Researcher: The target is a DUF4189 domain-containing protein from Rhodanobacter sp. A1T4: MNTIHHIWIKTILLMAGLWLASGAVHAQEGAGPCPPGIGYYGTHDGIPSCGQPGNSQAPAAHYEDRWGAIVTDFSHGSVGMINNAATQSSAEQLATADCQAKGGVTCKVEIAYANECAALVAGDKTHITRAGATVEAAIQAGVKKCSEEDNHCRAYFSGCSPTVQIQ

The starting design is a 71-residue minibinder: SPPPLTPEEEEELEDLEYEQDVEEFLEQNPELAANPGLFNPNAPGGPGGALFFRFVIQRKRARRAARRAAA

Computed backbone of the complex, before any changes:
Amino acid sequence: MNTIHHIWIKTILLMAGLWLASGAVHAQEGAGPCPPGIGYYGTHDGIPSCGQPGNSQAPAAHYEDRWGAIVTDFSHGSVGMINNAATQSSAEQLATADCQAKGGVTCKVEIAYANECAALVAGDKTHITRAGATVEAAIQAGVKKCSEEDNHCRAYFSGCSPTVQIQ
Amino acid sequence: SPPPLTPEEEEELEDLEYEQDVEEFLEQNPELAANPGLFNPNAPGGPGGALFFRFVIQRKRARRAARRAAA
């Protein structure tokens, strides 16, 4: 169990290697554009980067996208939802498989979203999916749109695919 | 024939029908009733939400058909 998680974590950190290469520059006291006792970590776009030894700027947080999708076959009353997939394609494929496993025949992708939440809202005649930064935002957007042409709009399910911090 | 429902009466009926649908769904799915992490009618989401959506749609279709037959 733990070995598999360690392998994935190490692979993700290697893909972020561009961020780690910036830390190879050795700080020299009194040299370059930084004050004495302040480390110099190179110049980017003509702007020097300075930090103190022992209080060195922490490495920038590294994030990966996480995708979700909602897939439906409304005529058969089937819904598939997947969150936290690494790619849009994977999210759509897994949500389609989920829809089919629940009895869907003609499953269709309603929405794909990255680093966001989504909700399905339905009224008397229609259904709609919307994304938002939070579940509440996705629901409110869905209810607003649904209410333009339908009655008794309610959210029935929702979920989130938040970005993942790998560092 | 009885007068049509007012908008306020229609909304009240829909709220009652929703509460009934939640109750009947949970009676048919006692494992969801015992686990709000799988289904919570006050905070939609989780795996049970898709099952509930299917259940509600079938019941809304049945009620609509019954109202048309009575008209």

How does it sit?

Modeller: All structures and outcomes here are model predictions, so experiments might show different effects on binding. The binder's third helix lays Phe53 against target Phe74, Val79, Leu120, Ala122, Tyr156 and Phe157, while its Lys60 pairs with target Asp124. Its first helix offers Glu14 and Asp15 to target Arg154, and its loop residue Pro44 rests on the strand carrying target Ala155 and Tyr156.

Researcher: Edits are always in the binder, and the partners I name are the target's. Take Glu14Asp with Ile57Phe. Glu14 touches His152 and Arg154, and Ile57 touches Phe74.

Modeller: The modelled interface improves greatly. Asp14 keeps both partners, though it nears the like-charged Asp124. Phe57 reaches Ala122 and Tyr156 as well as Phe74, so the larger ring may fill this hydrophobic patch better, although neither edit is isolated. This becomes the parent sequence, the best so far and the base for further edits.

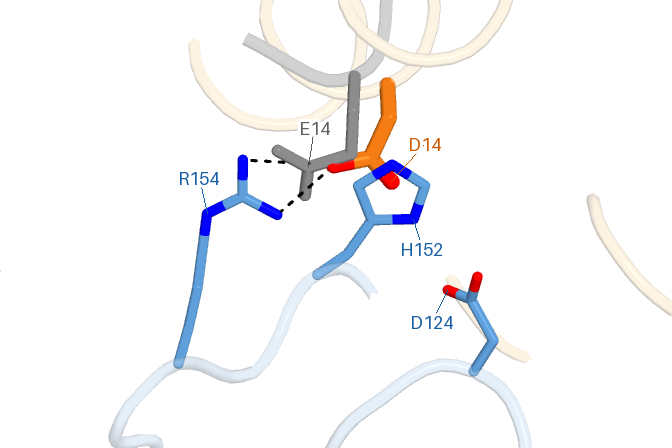
Glu14Asp beside target Asp124, His152 and Arg154, with the old side chain gray, the new one orange and target residues blue. The close-ups each come from a single predicted structure, whose polar contacts are dashed; only those that persist from model to model count as bonds in the text.

Researcher: What about Gly49Asp, Ala50Glu and Phe52Tyr? Gly49 grazes Tyr156 and Phe157, Ala50 meets Lys102, and Phe52 lies against Tyr156.

Modeller: Computed binding goes down sharply. Asp49 and Glu50 form salt bridges with target Arg154 and Lys102, and Tyr52 touches Arg154 and Tyr156. However, the binder shifts, and its Asp15 and Tyr18 lose Arg154. The new pairs may not repay that loss. The parent sequence stays.

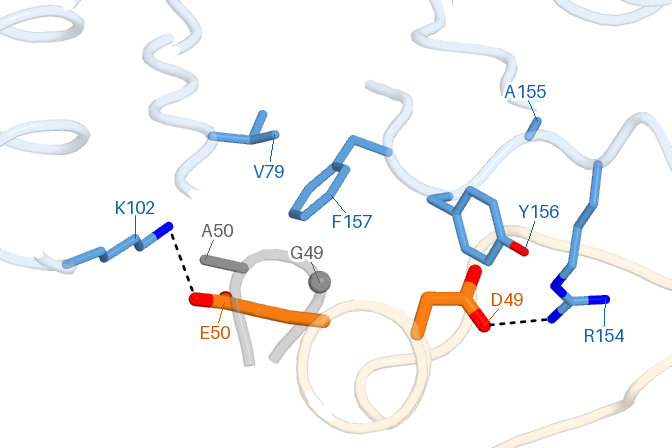
Gly49Asp and Ala50Glu with target Lys102, Arg154, Tyr156 and Phe157.

Researcher: And Asp15Glu with Phe53Asn? Asp15 pairs with Arg154, while Phe53 now covers Phe74, Gly77, Ser78, Val79 and Leu120.

Modeller: This is predicted to diminish binding severely, leaving no reliable placement. Glu15 preserves the charge, so the likelier cause is putting a small polar amide on a largely hydrophobic surface.

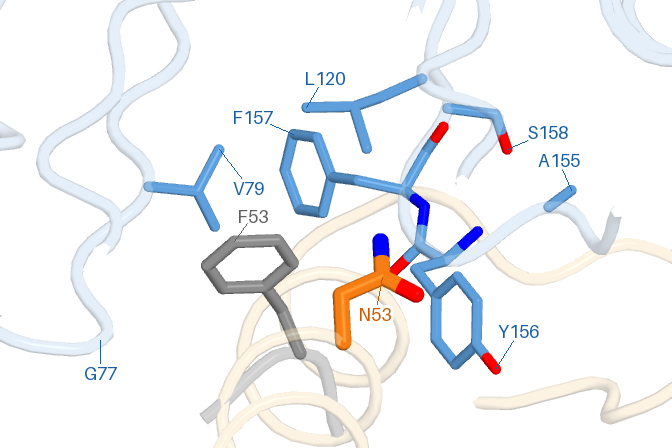
Phe53Asn laid onto the earlier pose, near target Val79, Leu120 and Tyr156.

Researcher: Consider Ala43Thr and Lys60Asn. Ala43, in the loop, brushes Val135, Ile139 and Ser158. Lys60 pairs with Asp124 but lies near the positive Arg154.

Modeller: The modelled interface deteriorates. Thr43 settles against target Val135, but the shorter, neutral Asn60 gives up the Asp124 salt bridge, which probably outweighs that gain.

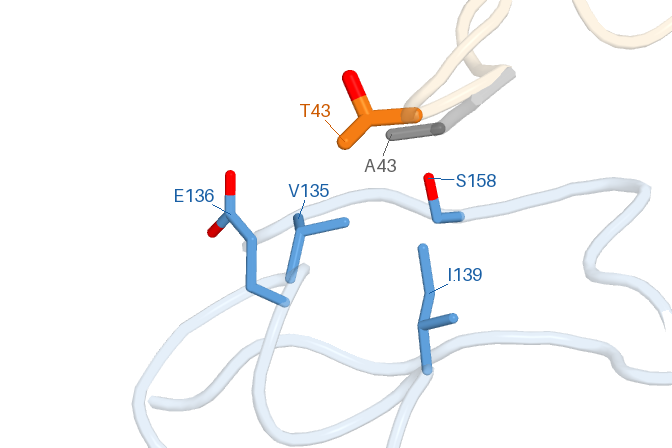
Ala43Thr beside target Val135, Ile139 and Ser158.

Researcher: How about Glu11Asn with Arg54Asp? Glu11, on the first helix, hydrogen-bonds to His152, and Arg54 to the backbones of His76 and Lys102.

Modeller: Computed binding goes down a long way. The binder moves, taking Asn11 to target Arg130 and Ala131 and Asp54 to Lys108, while its Phe53 leaves Phe74. Aspartate cannot donate arginine's hydrogen bonds to backbone carbonyls, which may unseat the helix.

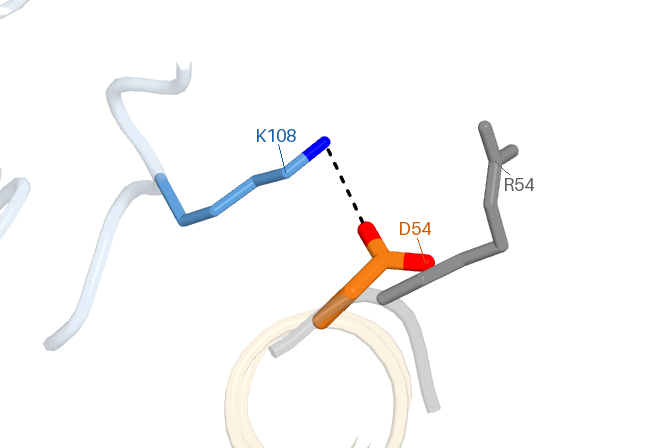
Arg54Asp with target Lys108, the old binder laid onto the new pose.

Researcher: Now Asp14Glu, Tyr18Phe and Arg61Lys. Asp14 touches His152 and Arg154, Tyr18 leans on Arg154 and Tyr156, and Arg61 hydrogen-bonds to the Phe74 backbone.

Modeller: Conservative as they are, the modelled interface deteriorates badly, and the binder's position becomes uncertain. Side-chain length, the tyrosine hydroxyl or arginine's hydrogen bonding could each matter, but their effects cannot be separated.

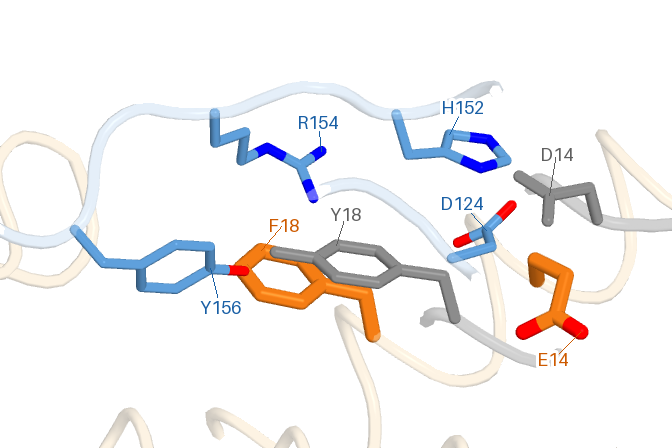
Asp14Glu and Tyr18Phe near target Asp124, His152, Arg154 and Tyr156.

Researcher: What do Glu10Ser and Pro44Ile do? Glu10 skims His152. Pro44 rests on Ala155 and Tyr156, and its backbone hydrogen-bonds to Ser158.

Modeller: The pair is predicted to diminish binding greatly. Ser10 gains a hydrogen bond to target His152, and Ile44 keeps a backbone bond to Ser158 but loses proline's packing. Proline's rigid ring may hold the loop in a shape that suits this strand.

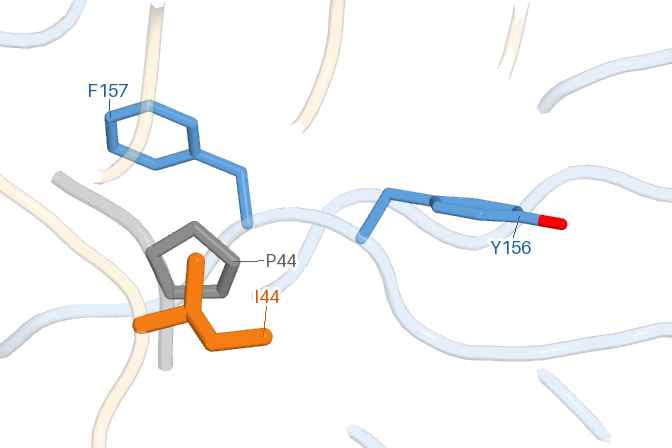
Pro44Ile near target Tyr156 and Phe157, the old binder laid onto the new pose.

Researcher: Take Asp15Ser with Phe53Ala, at the residues that pair with Arg154 and cover the patch around Val79.

Modeller: Computed binding goes down steeply, and no dependable arrangement emerges. Serine removes a charge and alanine removes most of a large hydrophobic side chain, so either loss could be responsible.

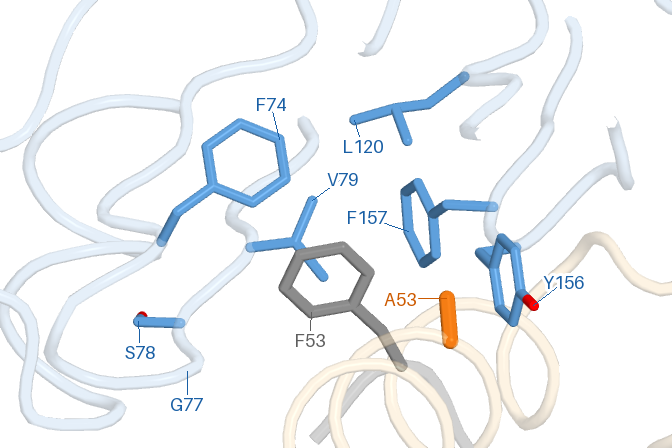
Phe53Ala laid onto the earlier pose, near target Phe74, Val79 and Leu120.

Researcher: And Gly49Phe with Gln58Glu? Gly49 sits just off Tyr156 and Phe157. Gln58, on the third helix, touches Gly77 and hydrogen-bonds to the Phe74 backbone.

Modeller: The modelled interface deteriorates so far that the binder cannot be placed with confidence. A ring at 49 may crowd the target's strand, and glutamate lacks glutamine's hydrogen-bond donor.

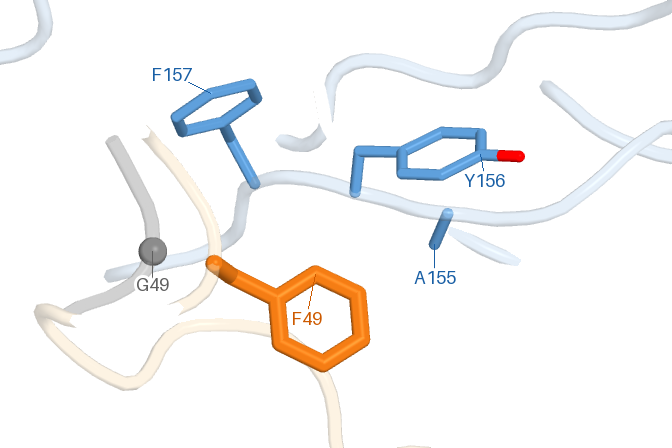
Gly49Phe beside target Ala155, Tyr156 and Phe157.

Researcher: What of Glu11Arg and Phe57Trp? Glu11 bonds to His152, and Phe57 spans Phe74, Ala122 and Tyr156.

Modeller: They are predicted to diminish binding heavily. Arg11 finds no lasting partner. Trp57 keeps target Phe74 and Ala122 and bonds to the Phe74 backbone, but loses Tyr156. The binder shifts and its Pro44 loses a backbone bond to target Ser158, so the indole may be too bulky here.

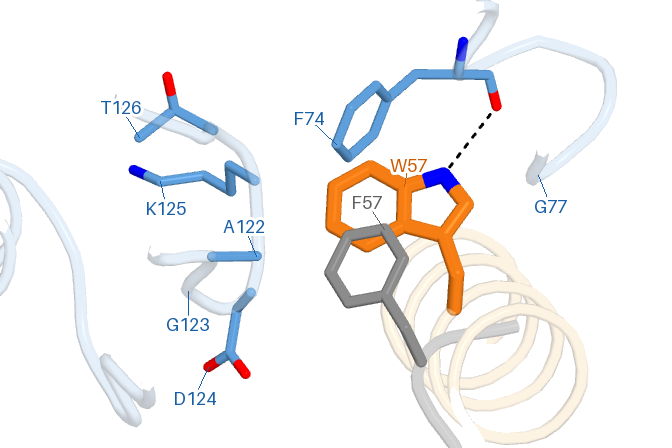
Phe57Trp with target Phe74, Gly77 and Ala122.

Researcher: Suppose Phe53Asn comes with Arg61Val. Both original residues touch Phe74, Phe53 with its ring and Arg61 partly through a hydrogen bond.

Modeller: Computed binding goes down drastically, with no trustworthy fit. Valine cannot make that bond, but Asn53 faring poorly with two different companions points toward the missing ring.

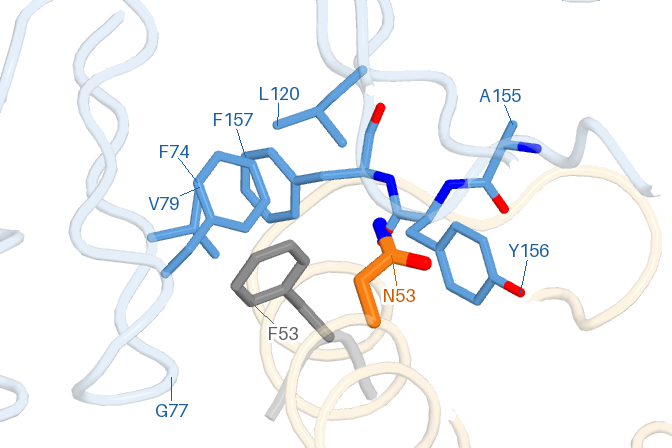
Phe53Asn laid onto the earlier pose, near target Phe74, Val79 and Phe157.

Researcher: How do Phe53Gly, Lys60Trp and Arg64Gln fare? Phe53 covers the hydrophobic patch, and both Lys60 and Arg64 form salt bridges with Asp124.

Modeller: The modelled interface deteriorates severely, and the docking is unresolved. The third helix loses its central ring and both charges facing target Asp124, while glycine may also loosen the helix itself.

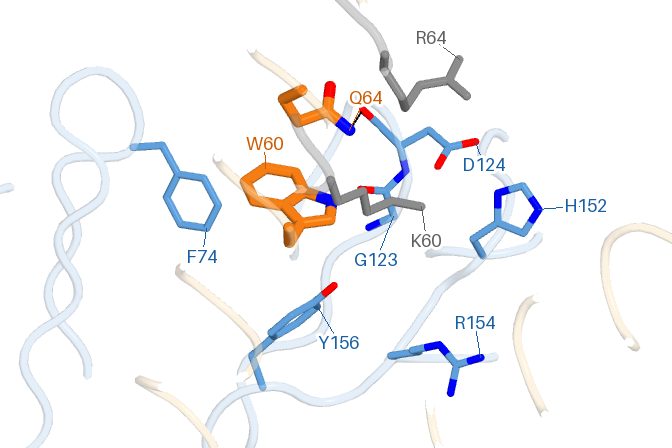
Lys60Trp and Arg64Gln near target Gly123, Asp124 and Arg154.

Researcher: Consider Gly45Ser, Gly46Trp and Phe57Leu. The two loop glycines lightly touch Phe157 and Ser158, and Phe57 lies on Phe74, Ala122 and Tyr156.

Modeller: This variant is predicted to diminish binding markedly and has no well-defined position. The loop may need glycine's flexibility and small size, and leucine may cover less of the patch.

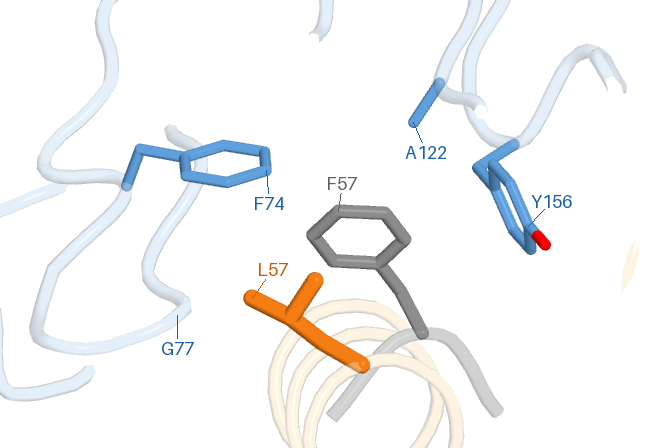
Phe57Leu with target Phe74, Ala122 and Tyr156.

Researcher: What about Glu27Arg with Gly49Asp and Ala50Glu? Glu27, on the first helix, has no steady partner. Gly49 is near Tyr156 and Phe157, and Ala50 touches Lys102.

Modeller: Computed binding goes up, and this becomes the parent sequence. Asp49 pairs with target Arg154 and touches Tyr156, while Glu50 pairs with Lys102 and touches Phe157. The binder shifts, its Asp15 and Tyr18 trade Arg154 for His152, and its Asn40 backbone bonds to Arg154.

The acids plausibly complement the target's two positive charges. Yet they made the same salt bridges alongside Phe52Tyr, and Arg27 has no steady partner either, so contacts do not explain the opposite outcomes.

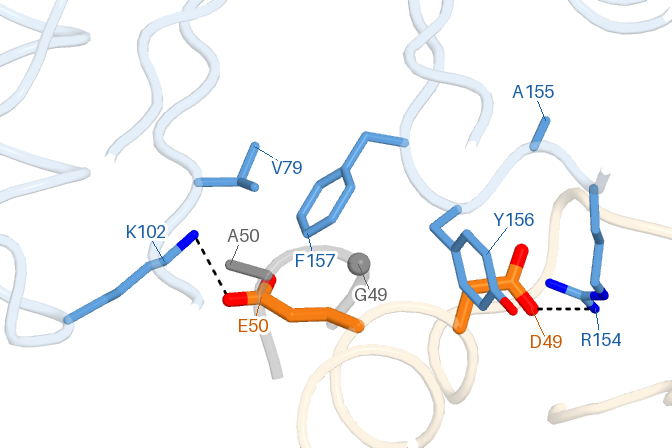
Gly49Asp and Ala50Glu with target Lys102, Arg154, Tyr156 and Phe157.

Researcher: From there, take Glu11Lys and Phe52Tyr. Glu11 now only brushes Asn151, and Phe52 lies against Arg154 and Tyr156.

Modeller: The pair is predicted to boost binding and is carried forward. Both new residues keep the same partners, and binder Asp14 gains a salt bridge with target Lys125. Neither edit clearly accounts for the gain, but Tyr52 is evidently acceptable in this setting.

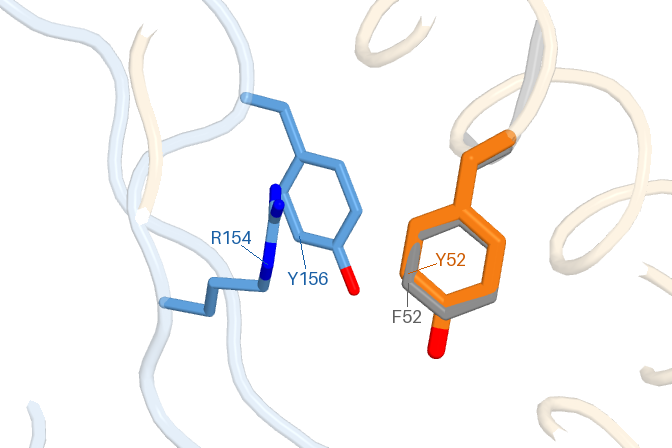
Phe52Tyr beside target Arg154 and Tyr156.

Researcher: And Phe39Ile with Phe53Gly? Phe39, in the loop, grazes Arg154. Phe53 now covers Phe74, Val79, Tyr156 and Phe157.

Modeller: The modelled interface deteriorates sharply. Gly53 scarcely reaches the target, and the binder moves, bringing Ile39 and other hydrophobic residues onto target Trp8 and Ile9. Without the ring, the original site probably loses its anchor.

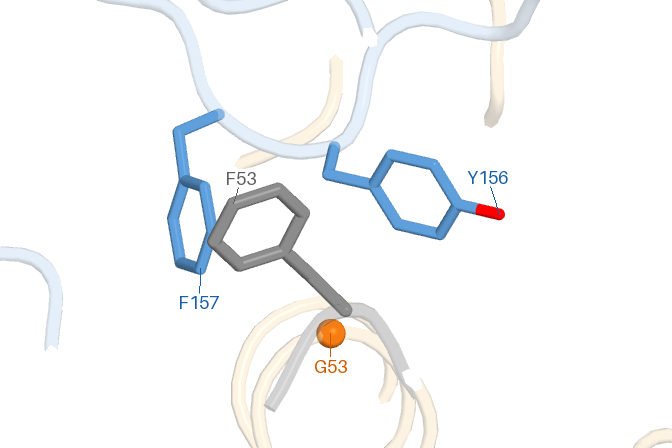
Phe53Gly near target Tyr156 and Phe157, the old binder laid onto the new pose.

Researcher: What happens with Pro44His, Glu50Lys and Phe53Met? Pro44 rests on Ile139 and Ala155, Glu50 pairs with Lys102, and Phe53 fills its patch.

Modeller: Computed binding goes down steeply, leaving no convincing placement. Lys50 would face a like charge in target Lys102, histidine lacks proline's rigidity, and methionine lacks a flat ring. Any of these could contribute.

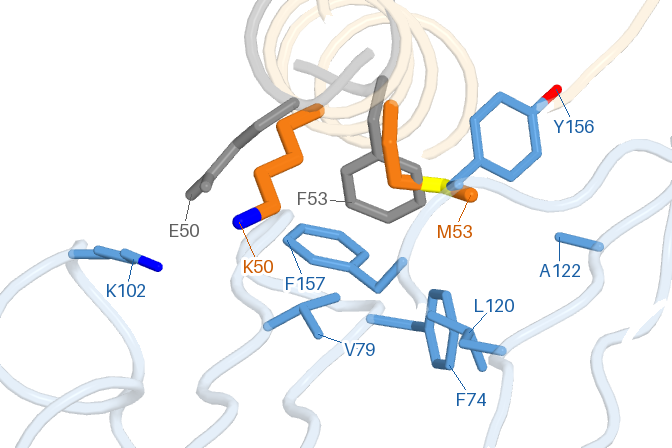
Phe53Met and Glu50Lys near target Phe74, Val79, Lys102 and Phe157.

Researcher: Take Pro44Phe, Tyr52Ser and Phe57Asp. Pro44 touches Ile139 and Ala155, Tyr52 meets Arg154 and Tyr156, and Phe57 now lies along Ser75, His76 and Gly77.

Modeller: Together they are predicted to diminish binding greatly. Phe44 adds target Val143 and Arg154 to its contacts, but Ser52 and Asp57 hardly reach the target. Losing two rings from the helix probably outweighs the loop's extra packing.

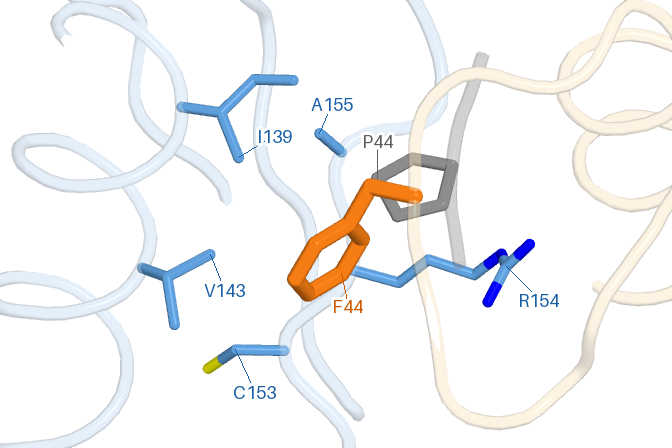
Pro44Phe with target Ile139, Val143, Arg154 and Ala155.

Researcher: Which design is best overall?

Modeller: It carries Glu11Lys, Glu14Asp, Glu27Arg, Gly49Asp, Ala50Glu, Phe52Tyr and Ile57Phe. Its modelled interface is confidently placed and improves greatly on the start. The sequence is: SPPPLTPEEEKELDDLEYEQDVEEFLRQNPELAANPGLFNPNAPGGPGDELYFRFVFQRKRARRAARRAAA

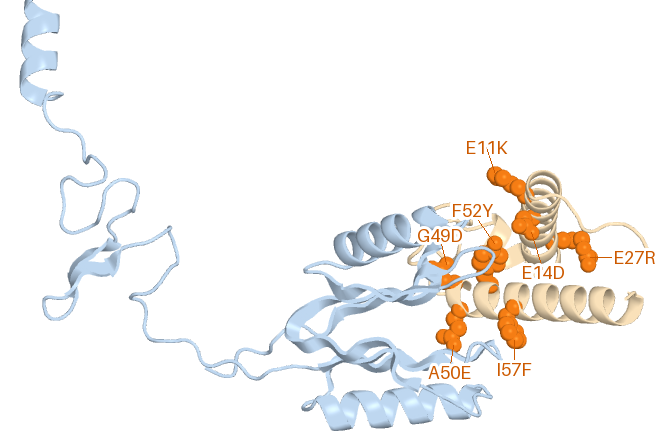
The final complex, with the target pale blue, the binder pale orange and side chains that differ from the start as orange spheres.

Researcher: What does this target want from a binder?

Modeller: The predictions favor an aromatic face on the third helix: Phe53 on target Phe74, Val79, Tyr156 and Phe157, Phe57 along target residues 75 to 77, and Tyr52 against target Arg154 and Tyr156. Around it, they favor acids at binder positions 49 and 50 for target Arg154 and Lys102, and Lys60 beside target Asp124. The binder's loop contributes Pro44 against target Ile139 and Ala155, plus backbone bonds to Arg154. On its first helix, Asp14 meets target Lys125, while Asp15 and Tyr18 meet target His152.

Because edits came in groups, individual roles remain inferences. Still, every variant replacing Phe53 fares far worse. The predictions also disfavor replacing Pro44 or Phe57, adding bulky rings at binder positions 46 or 49, reversing the charge at 50 or 54, and removing it at 60.